The target is a bacterial MEKHLA domain-containing protein.

Target sequence: MRHLLDSYRRWVGVELIERTGAEQTDLEQLFTLPVVVVSHDAQADPIFQFGNQTALDLWELKLPEFLKMPSRLTAEPLHRDERARLLQRTERDGYVDDYRGVRISSRGRRFYIEQATIWNIVDEADTYIGQAATFDHWTFLKDQETP

Starting minibinder sequence: SISSDDRFIILQMLAAMLAELRKIKQKGVSDEEIKSAVRDTLQEIKEMVEESGGPERIKDLLKKVETGDVDDLEEALDELLKIISKA

The two are predicted to dock like this:
């Protein structure tokens, strides 16, 4: 969690939460935020490492299930070109703040994210250890609706 | 011992159970419903701690949470979260 918050501050230039330095308090703040915050690890098929309560409600999952899920399974595939552009911008700048796309909950409820911030998580040695995302609004879609 | 990655997963599971517990208590549900809501997540934490060879103090507190009074459940989970956050 500390690396997630430190990396956000580094790339985005502001704090995601008002940190106290007490890990329990800061985790509870992050977990109860009314915005989605998620992260996944750095393995080849990344698995979710964090999801706050807003994310769990949106994806309709309990935390143990969420933390075992490959992150690709909760997202409609990005177009190949959009994924490449996102990857290039994120690698270059450490973050992007204009991601958009359709996501699907574990029960098939589709929603559109108009704008999300995605950032690289690095450790103290600048080693890439994962990636995080945050967004504060979404629009539920009807079956087969395209935004 | 509990790895850094496993420790973070356990902390999140504890925070999630506390959040759900508080939501359920607002609805006025039965003791059995409260225990059922945390049972699977608590079992997952127990397995992670056992596999990691976690401290006996944490194992003992997990038993108290599992077998204890529902009225004390929130306080016990909060105590466990504090202990794990300092590890």
């Amino acid at each position: 969690m500390r690396h997630l918050l430190d990396s956000y501050r580094r790339w985005v230039g502001v704090e995601l939460i008002e940190r106290t330095g007490a890990e329990q308090t800061d985790l509870e703040q992050l977990f109860t935020l009314p915005v989605v915050v998620v992260s996944h690890d750095a393995q080849a098929d990344p698995i979710f490492q964090f999801g706050n309560q807003t994310a769990l409600d949106l994806w309709e999952l309990k935390l143990p299930e969420f933390l075992k899920m490959p992150s690709r399974l909760t997202a409609e595939p990005l177009h190949r070109d959009e994924r490449a552009r996102l990857l290039q911008r994120t690698e270059r700048d450490g973050y992007v703040d204009d991601y958009r796309g359709v996501r699907i909950s574990s029960r098939g409820r589709r929603f559109y994210i108009e704008q999300a911030t995605i950032w690289n998580i690095v450790d103290e040695a600048d080693t890439y250890i994962g990636q995080a995302a945050t967004f504060d609004h979404w629009t539920f879609l009807k079956d087969q609706e395209t935004p | 011992s509990i790895s850094s990655d496993d420790r973070f997963i356990i902390l999140q599971m504890l925070a999630a159970m506390l959040a759900e517990l508080r939501k359920i208590k607002q609805k006025g549900v039965s003791d059995e419903e409260i225990k059922s809501a945390v049972r699977d997540t608590l079992q997952e934490i127990k397995e992670m701690v056992e596999e990691s060879g976690g401290p006996e103090r944490i194992k003992d507190l997990l038993k108290k949470v599992e077998t204890g009074d529902v009225d004390d459940l929130e306080e016990a989970l909060d105590e466990l979260l504090k202990i794990i956050s300092k590890a």

The structures and binding effects described here are all computed estimates, and it would take experiments to confirm them.

The first variant is Q12R+L18I+E20K. Binder Gln12 hydrogen-bonds to the backbone of target Gln49 and rests on Phe50, binder Leu18 grazes target Glu28, and binder Glu20 pairs with target Lys62. Computed binding drops sharply, and no reliable complex emerges. A lost hydrogen bond or a lysine facing Lys62 could be responsible, but the effects cannot be separated.

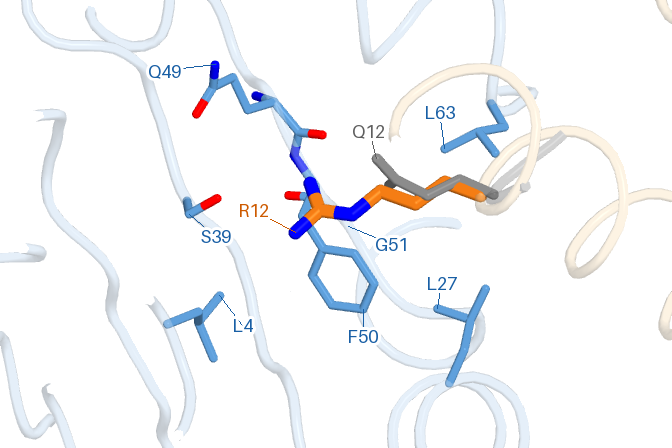
Q12R laid onto the starting pose near target Gln49 and Phe50, with the old side chain gray, the new one orange and target residues blue. Only one of the repeated predictions is pictured each time, with dashes for its possible hydrogen bonds; some don't hold up in repeat predictions, and the text doesn't count them.

L11Y+K23Y+K82R changes binder Leu11, which brushes target Glu23 and Leu27; binder Lys23, salt-bridged to target Asp57; and binder Lys82, against target Gln24. It ranks far below the starting design, with no dependable pose. Tyrosine may be too bulky at 11, though that is only one possibility.

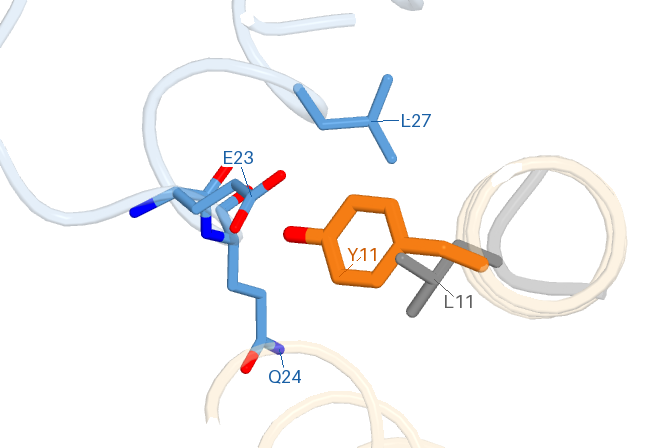
L11Y with target Glu23, Gln24 and Leu27.

A15V enlarges a first-helix alanine that sits on target Leu27 and Phe31. Computed binding goes up substantially, making this the current lead. The valine keeps those contacts and reaches target Glu28, while binder Leu11 settles onto target Glu23 and Leu27. The extra methyl groups probably fill hydrophobic space that alanine leaves open.

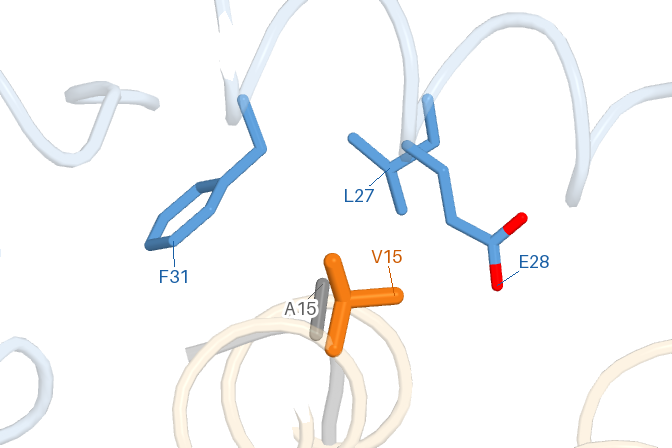
A15V with target Leu27, Glu28 and Phe31.

L11I alters the binder leucine now lying against target Glu23 and Leu27. The mutation is predicted to be severely damaging. Isoleucine only skims Leu27, and binder Arg7 loses its salt bridge to target Glu23. Since the two side chains are the same size, shape is the likely issue: isoleucine branches closer to the backbone.

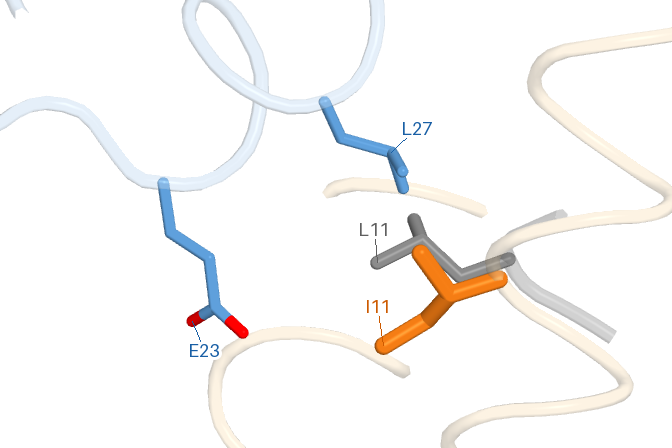
L11I with target Glu23 and Leu27.

In A19V, the binder alanine being replaced touches target Phe31. The variant ranks level with the current lead and is not kept. Valine adds target Thr32 and binder Arg22 pairs with target Glu28, but binder Leu11 loses its packing, so gains and losses may cancel.

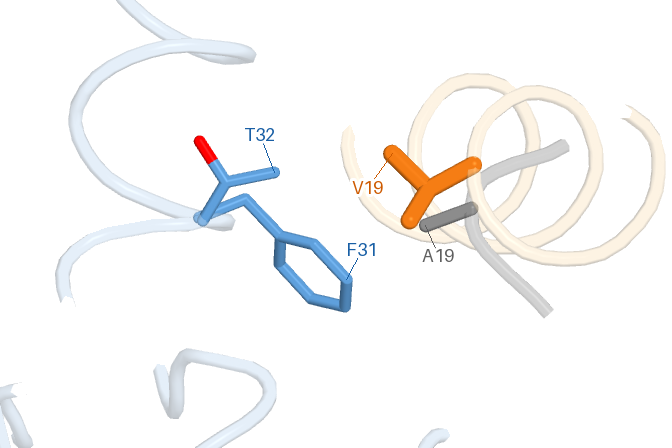
A19V with target Phe31 and Thr32.

M13L exchanges a binder methionine resting on target Pro64. It is predicted to be tolerated, without displacing the lead. Leucine touches both Pro64 and Leu63 of the target, and either hydrophobic side chain seems adequate here.

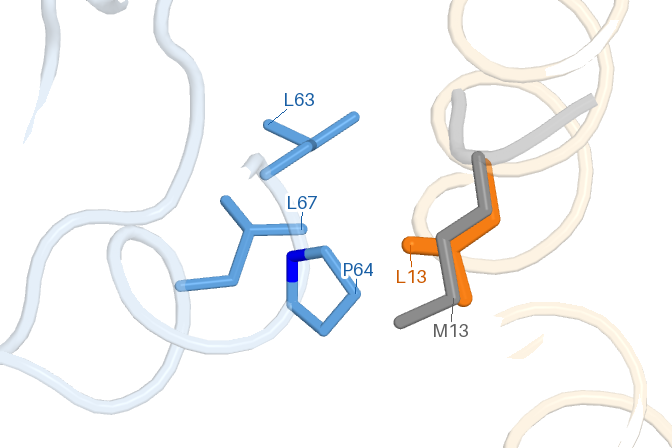
M13L with target Leu63, Pro64 and Leu67.

L11V shortens the binder leucine that contacts target Glu23 and Leu27. Computed binding goes down. Like isoleucine, valine hardly reaches Leu27, and the bridge from binder Arg7 to target Glu23 disappears. This position appears to need leucine's reach, with the branch farther from the backbone.

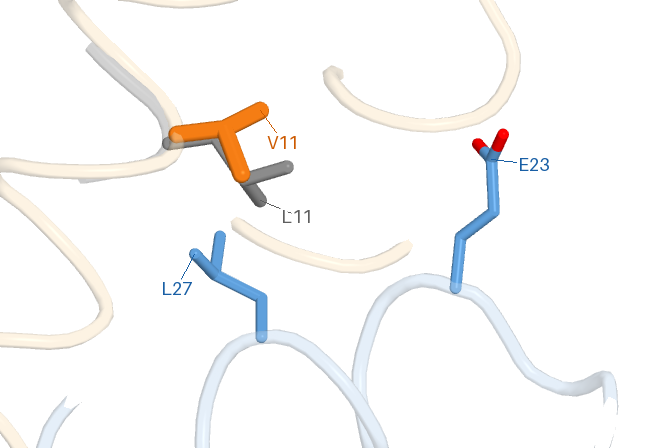
L11V with target Glu23 and Leu27.

I9N+A16L+L81Y changes binder Ile9, in light contact with target Leu67; binder Ala16, on target Phe31 and Leu63; and binder Leu81, on target Gln24. The variant ranks lower. Asn9 meets Leu67 and Tyr81 stays on Gln24, but Leu16 lets go of Phe31. Despite new polar contacts elsewhere, binder Arg7 and Leu11 disengage. A larger residue at 16 might shift the helix, though it is not tested alone.

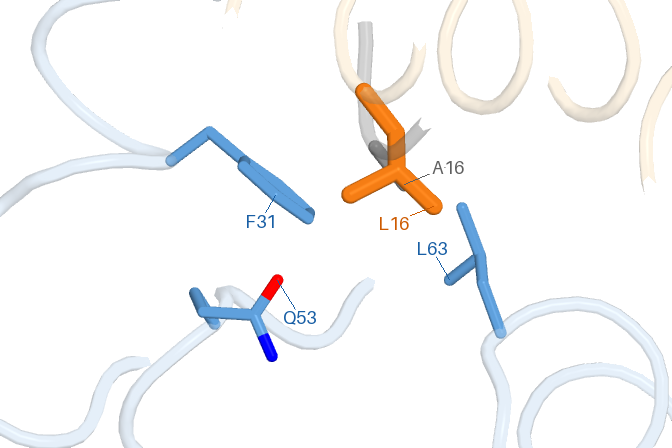
A16L with target Phe31, Gln53 and Leu63.

K35R involves a lysine in the binder's second helix with no lasting target contact. Computed binding is essentially unchanged, and the lead stays. Arginine does not engage the target either, as one might expect of a conservative swap outside the interface.

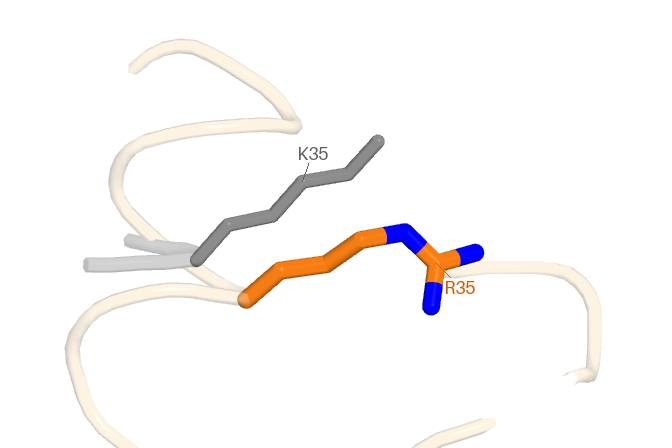
K35R, with no target residue near enough to draw.

L11F+D78E+L81R replaces binder Leu11, on target Glu23 and Leu27; binder Asp78, which has no steady partner in the lead; and binder Leu81, on target Gln24. The combination is predicted to be highly damaging and gives no trustworthy pose. An aromatic ring may fit poorly at 11, but the other mutations could contribute.

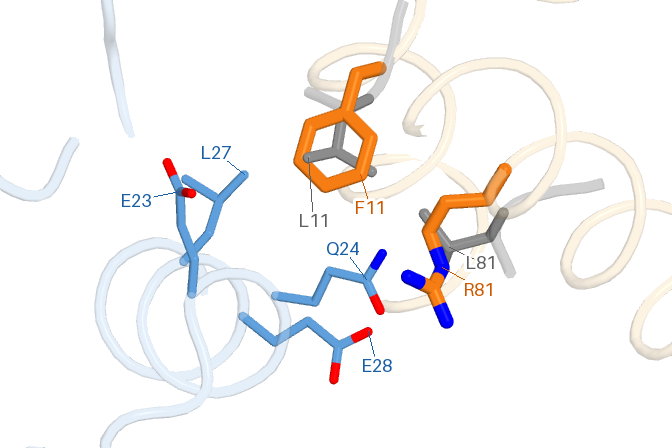
L11F and L81R with target Glu23, Gln24, Leu27 and Glu28.

S85D modifies a serine in the binder's tail that just reaches target Glu23 and Gln24. The ranking hardly moves, so the mutation is left behind. Aspartate lies against Gln24 but brings a negative charge near Glu23, and the repulsion may offset the closer contact.

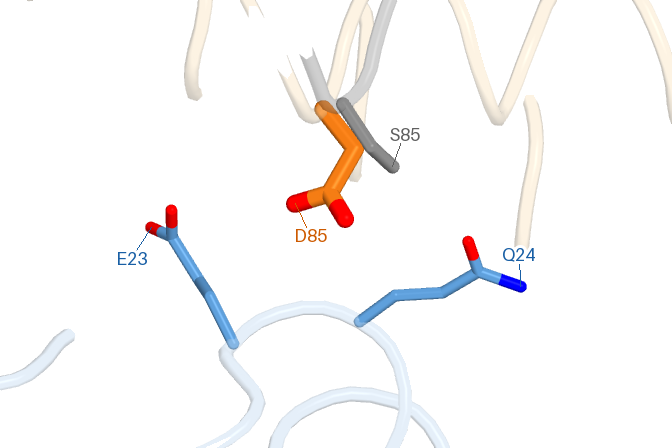
S85D with target Glu23 and Gln24.

R7K+A16R+L81F changes binder Arg7, salt-bridged to target Glu23; binder Ala16, on target Phe31 and Leu63; and binder Leu81, on target Gln24. Computed binding falls steeply. Arg16 adds a hydrogen bond to target Gln53, and Phe81 spreads over target Glu23, Gln24 and Leu27. However, Lys7 finds no partner and binder Leu11 comes away from the target. The new contacts apparently do not make up for those lost.

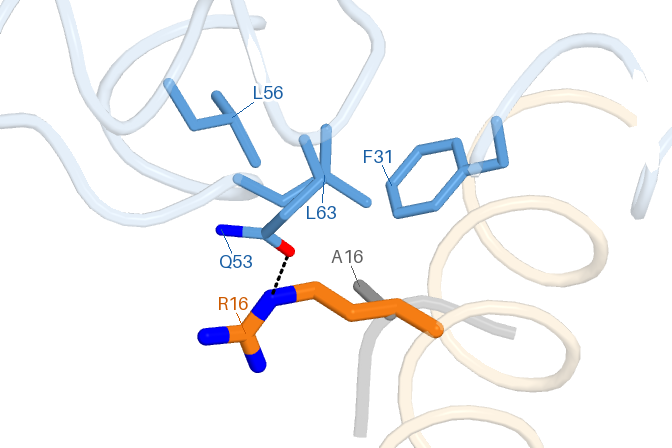
A16R with target Phe31, Gln53, Leu56 and Leu63.

In F8Q+Q12N+K23E, binder Phe8 starts out on target Met1. Binder Gln12 touches target Leu27, Phe50 and the Gln49 backbone, while binder Lys23 grazes target Gln53 and Asp57. The variant ranks much lower. Gln8 hydrogen-bonds to the Met1 backbone, Asn12 contacts Phe50 and Leu63 but loses the bond to Gln49, and the new glutamate has no stable contact. Asparagine may be too short for that bond, although the lost aromatic ring and the charge reversal are also suspects.

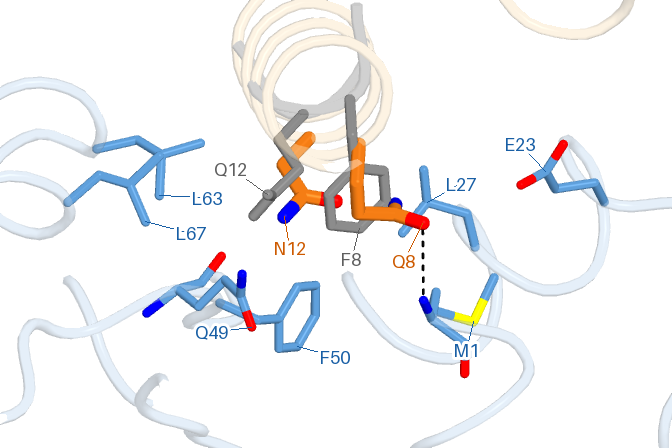
Q12N and F8Q with target Met1, Leu27, Gln49, Phe50 and Leu63.

A19G removes the binder methyl group that touches target Phe31. This is predicted to be tolerated, and the lead is unchanged. Glycine makes no steady contact, so with alanine, valine and glycine ranking alike, position 19 seems to contribute little by itself.

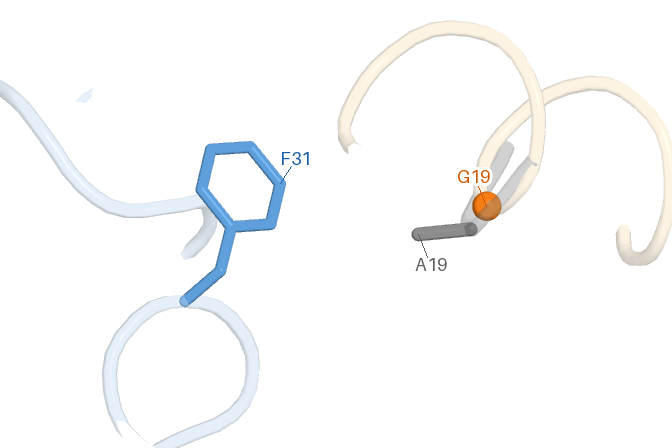
A19G with target Phe31.

S4E+A19V+D40E combines changes at binder Ser4 and Asp40, neither in steady contact with the target, with one at binder Ala19, on target Phe31. It is predicted to be advantageous and becomes the current lead. Val19 covers target Phe31 and Thr32, and binder Arg22 pairs with target Glu28, this time without dislodging binder Leu11. Neither new glutamate engages the target. They could act indirectly through charge or helix stability, but A19V alone is neutral and no single mutation can be credited.

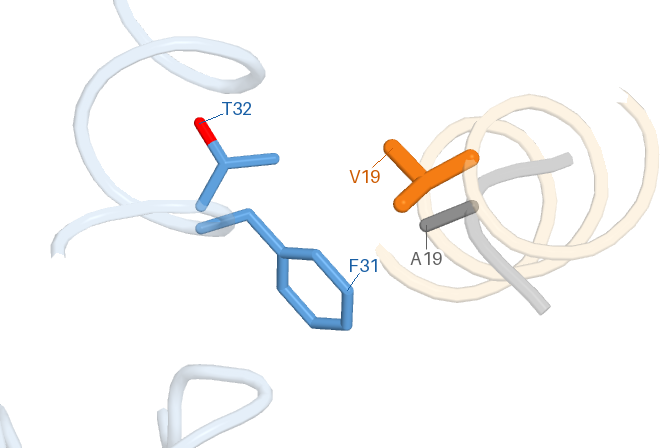
A19V with target Phe31 and Thr32.

L21A trims a binder leucine that has no persistent target contact. Computed binding holds steady, and the mutation is not adopted. The alanine also stays clear of the target, and a new backbone hydrogen bond from binder Ala37 to target Lys62 brings no evident benefit.

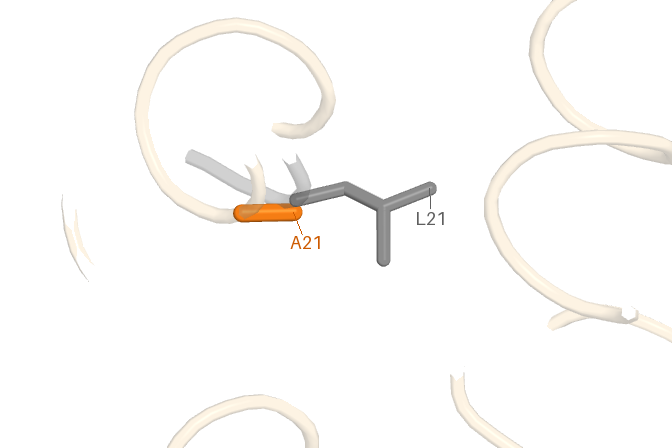
L21A, with no target residue close enough to show.

R7K, now alone, swaps the binder arginine that pairs with target Glu23. It ranks lower than the current lead. Lysine makes only glancing contact with Glu23, and binder Leu11 loses its packing, although binder Phe8 and Met13 gain contacts. Positive charge is apparently not enough: arginine's longer reach and forked guanidinium probably hold this end of the helix in place.

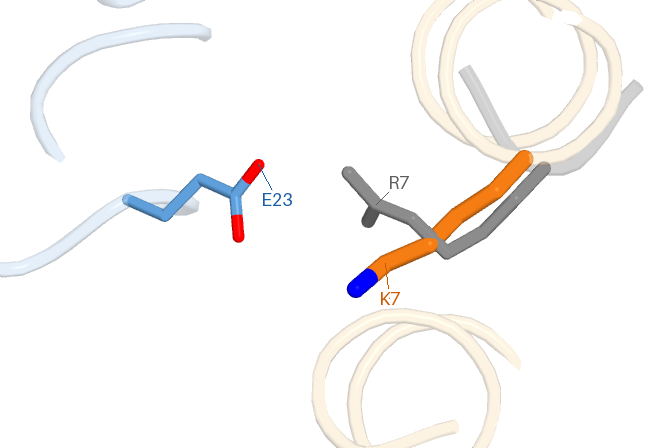
R7K with target Glu23.

K23Y replaces a binder lysine that only brushes target Gln53 in the lead. Computed binding stays about the same, and the lead is retained. Tyrosine finds no steady partner, while binder Glu20 pairs with target Lys62. In this background, the position seems to matter little.

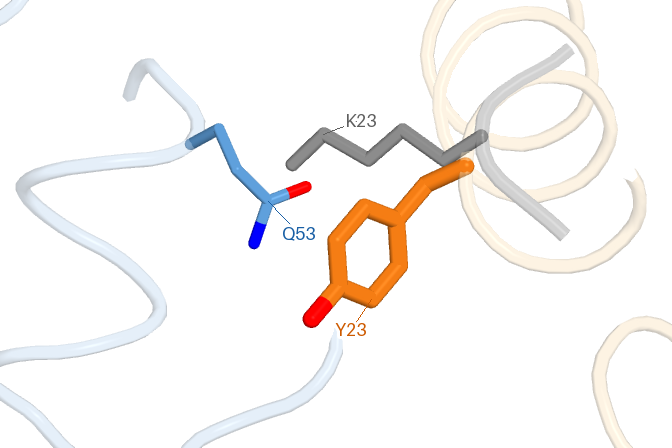
K23Y with target Gln53.

The best design overall carries S4E+A15V+A19V+D40E. It ranks far higher than the start, and its interface is predicted with confidence.

Final sequence: SISEDDRFIILQMLVAMLVELRKIKQKGVSDEEIKSAVRETLQEIKEMVEESGGPERIKDLLKKVETGDVDDLEEALDELLKIISKA

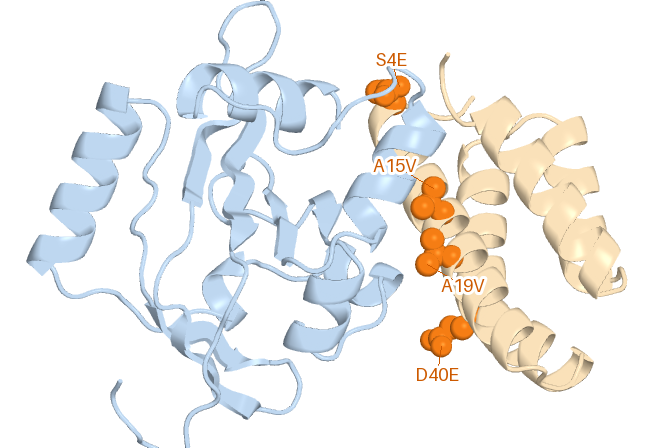
The final complex, with the target pale blue, the binder pale orange and the side chains that differ from the start as orange spheres.

The predictions favor a binder whose first helix fits closely along target Glu23, Leu27 and Phe31. The clearest preferences are valine over alanine at binder position 15, leucine at 11, and arginine at 7 to pair with target Glu23. Every modelled complex that loses this salt bridge ranks lower. Binder Gln12, bonded to the target's Gln49 backbone, and a small residue at 16 also look worth keeping, though they are changed only alongside other mutations.

Around this core, the final model places binder Phe8, Ile9, Met13 and Leu81 on target Met1, Leu67, Pro64 and Gln24, respectively. Binder Arg22 and Glu44 form salt bridges with target Glu28 and Lys68. Leucine serves as well as methionine at binder position 13, and positions 19, 21, 23, 35 and 85 accept the single substitutions tried. The predictions argue against isoleucine or valine at 11 and lysine at 7 and, less firmly, against aromatic rings at 11 or bulky side chains at 16.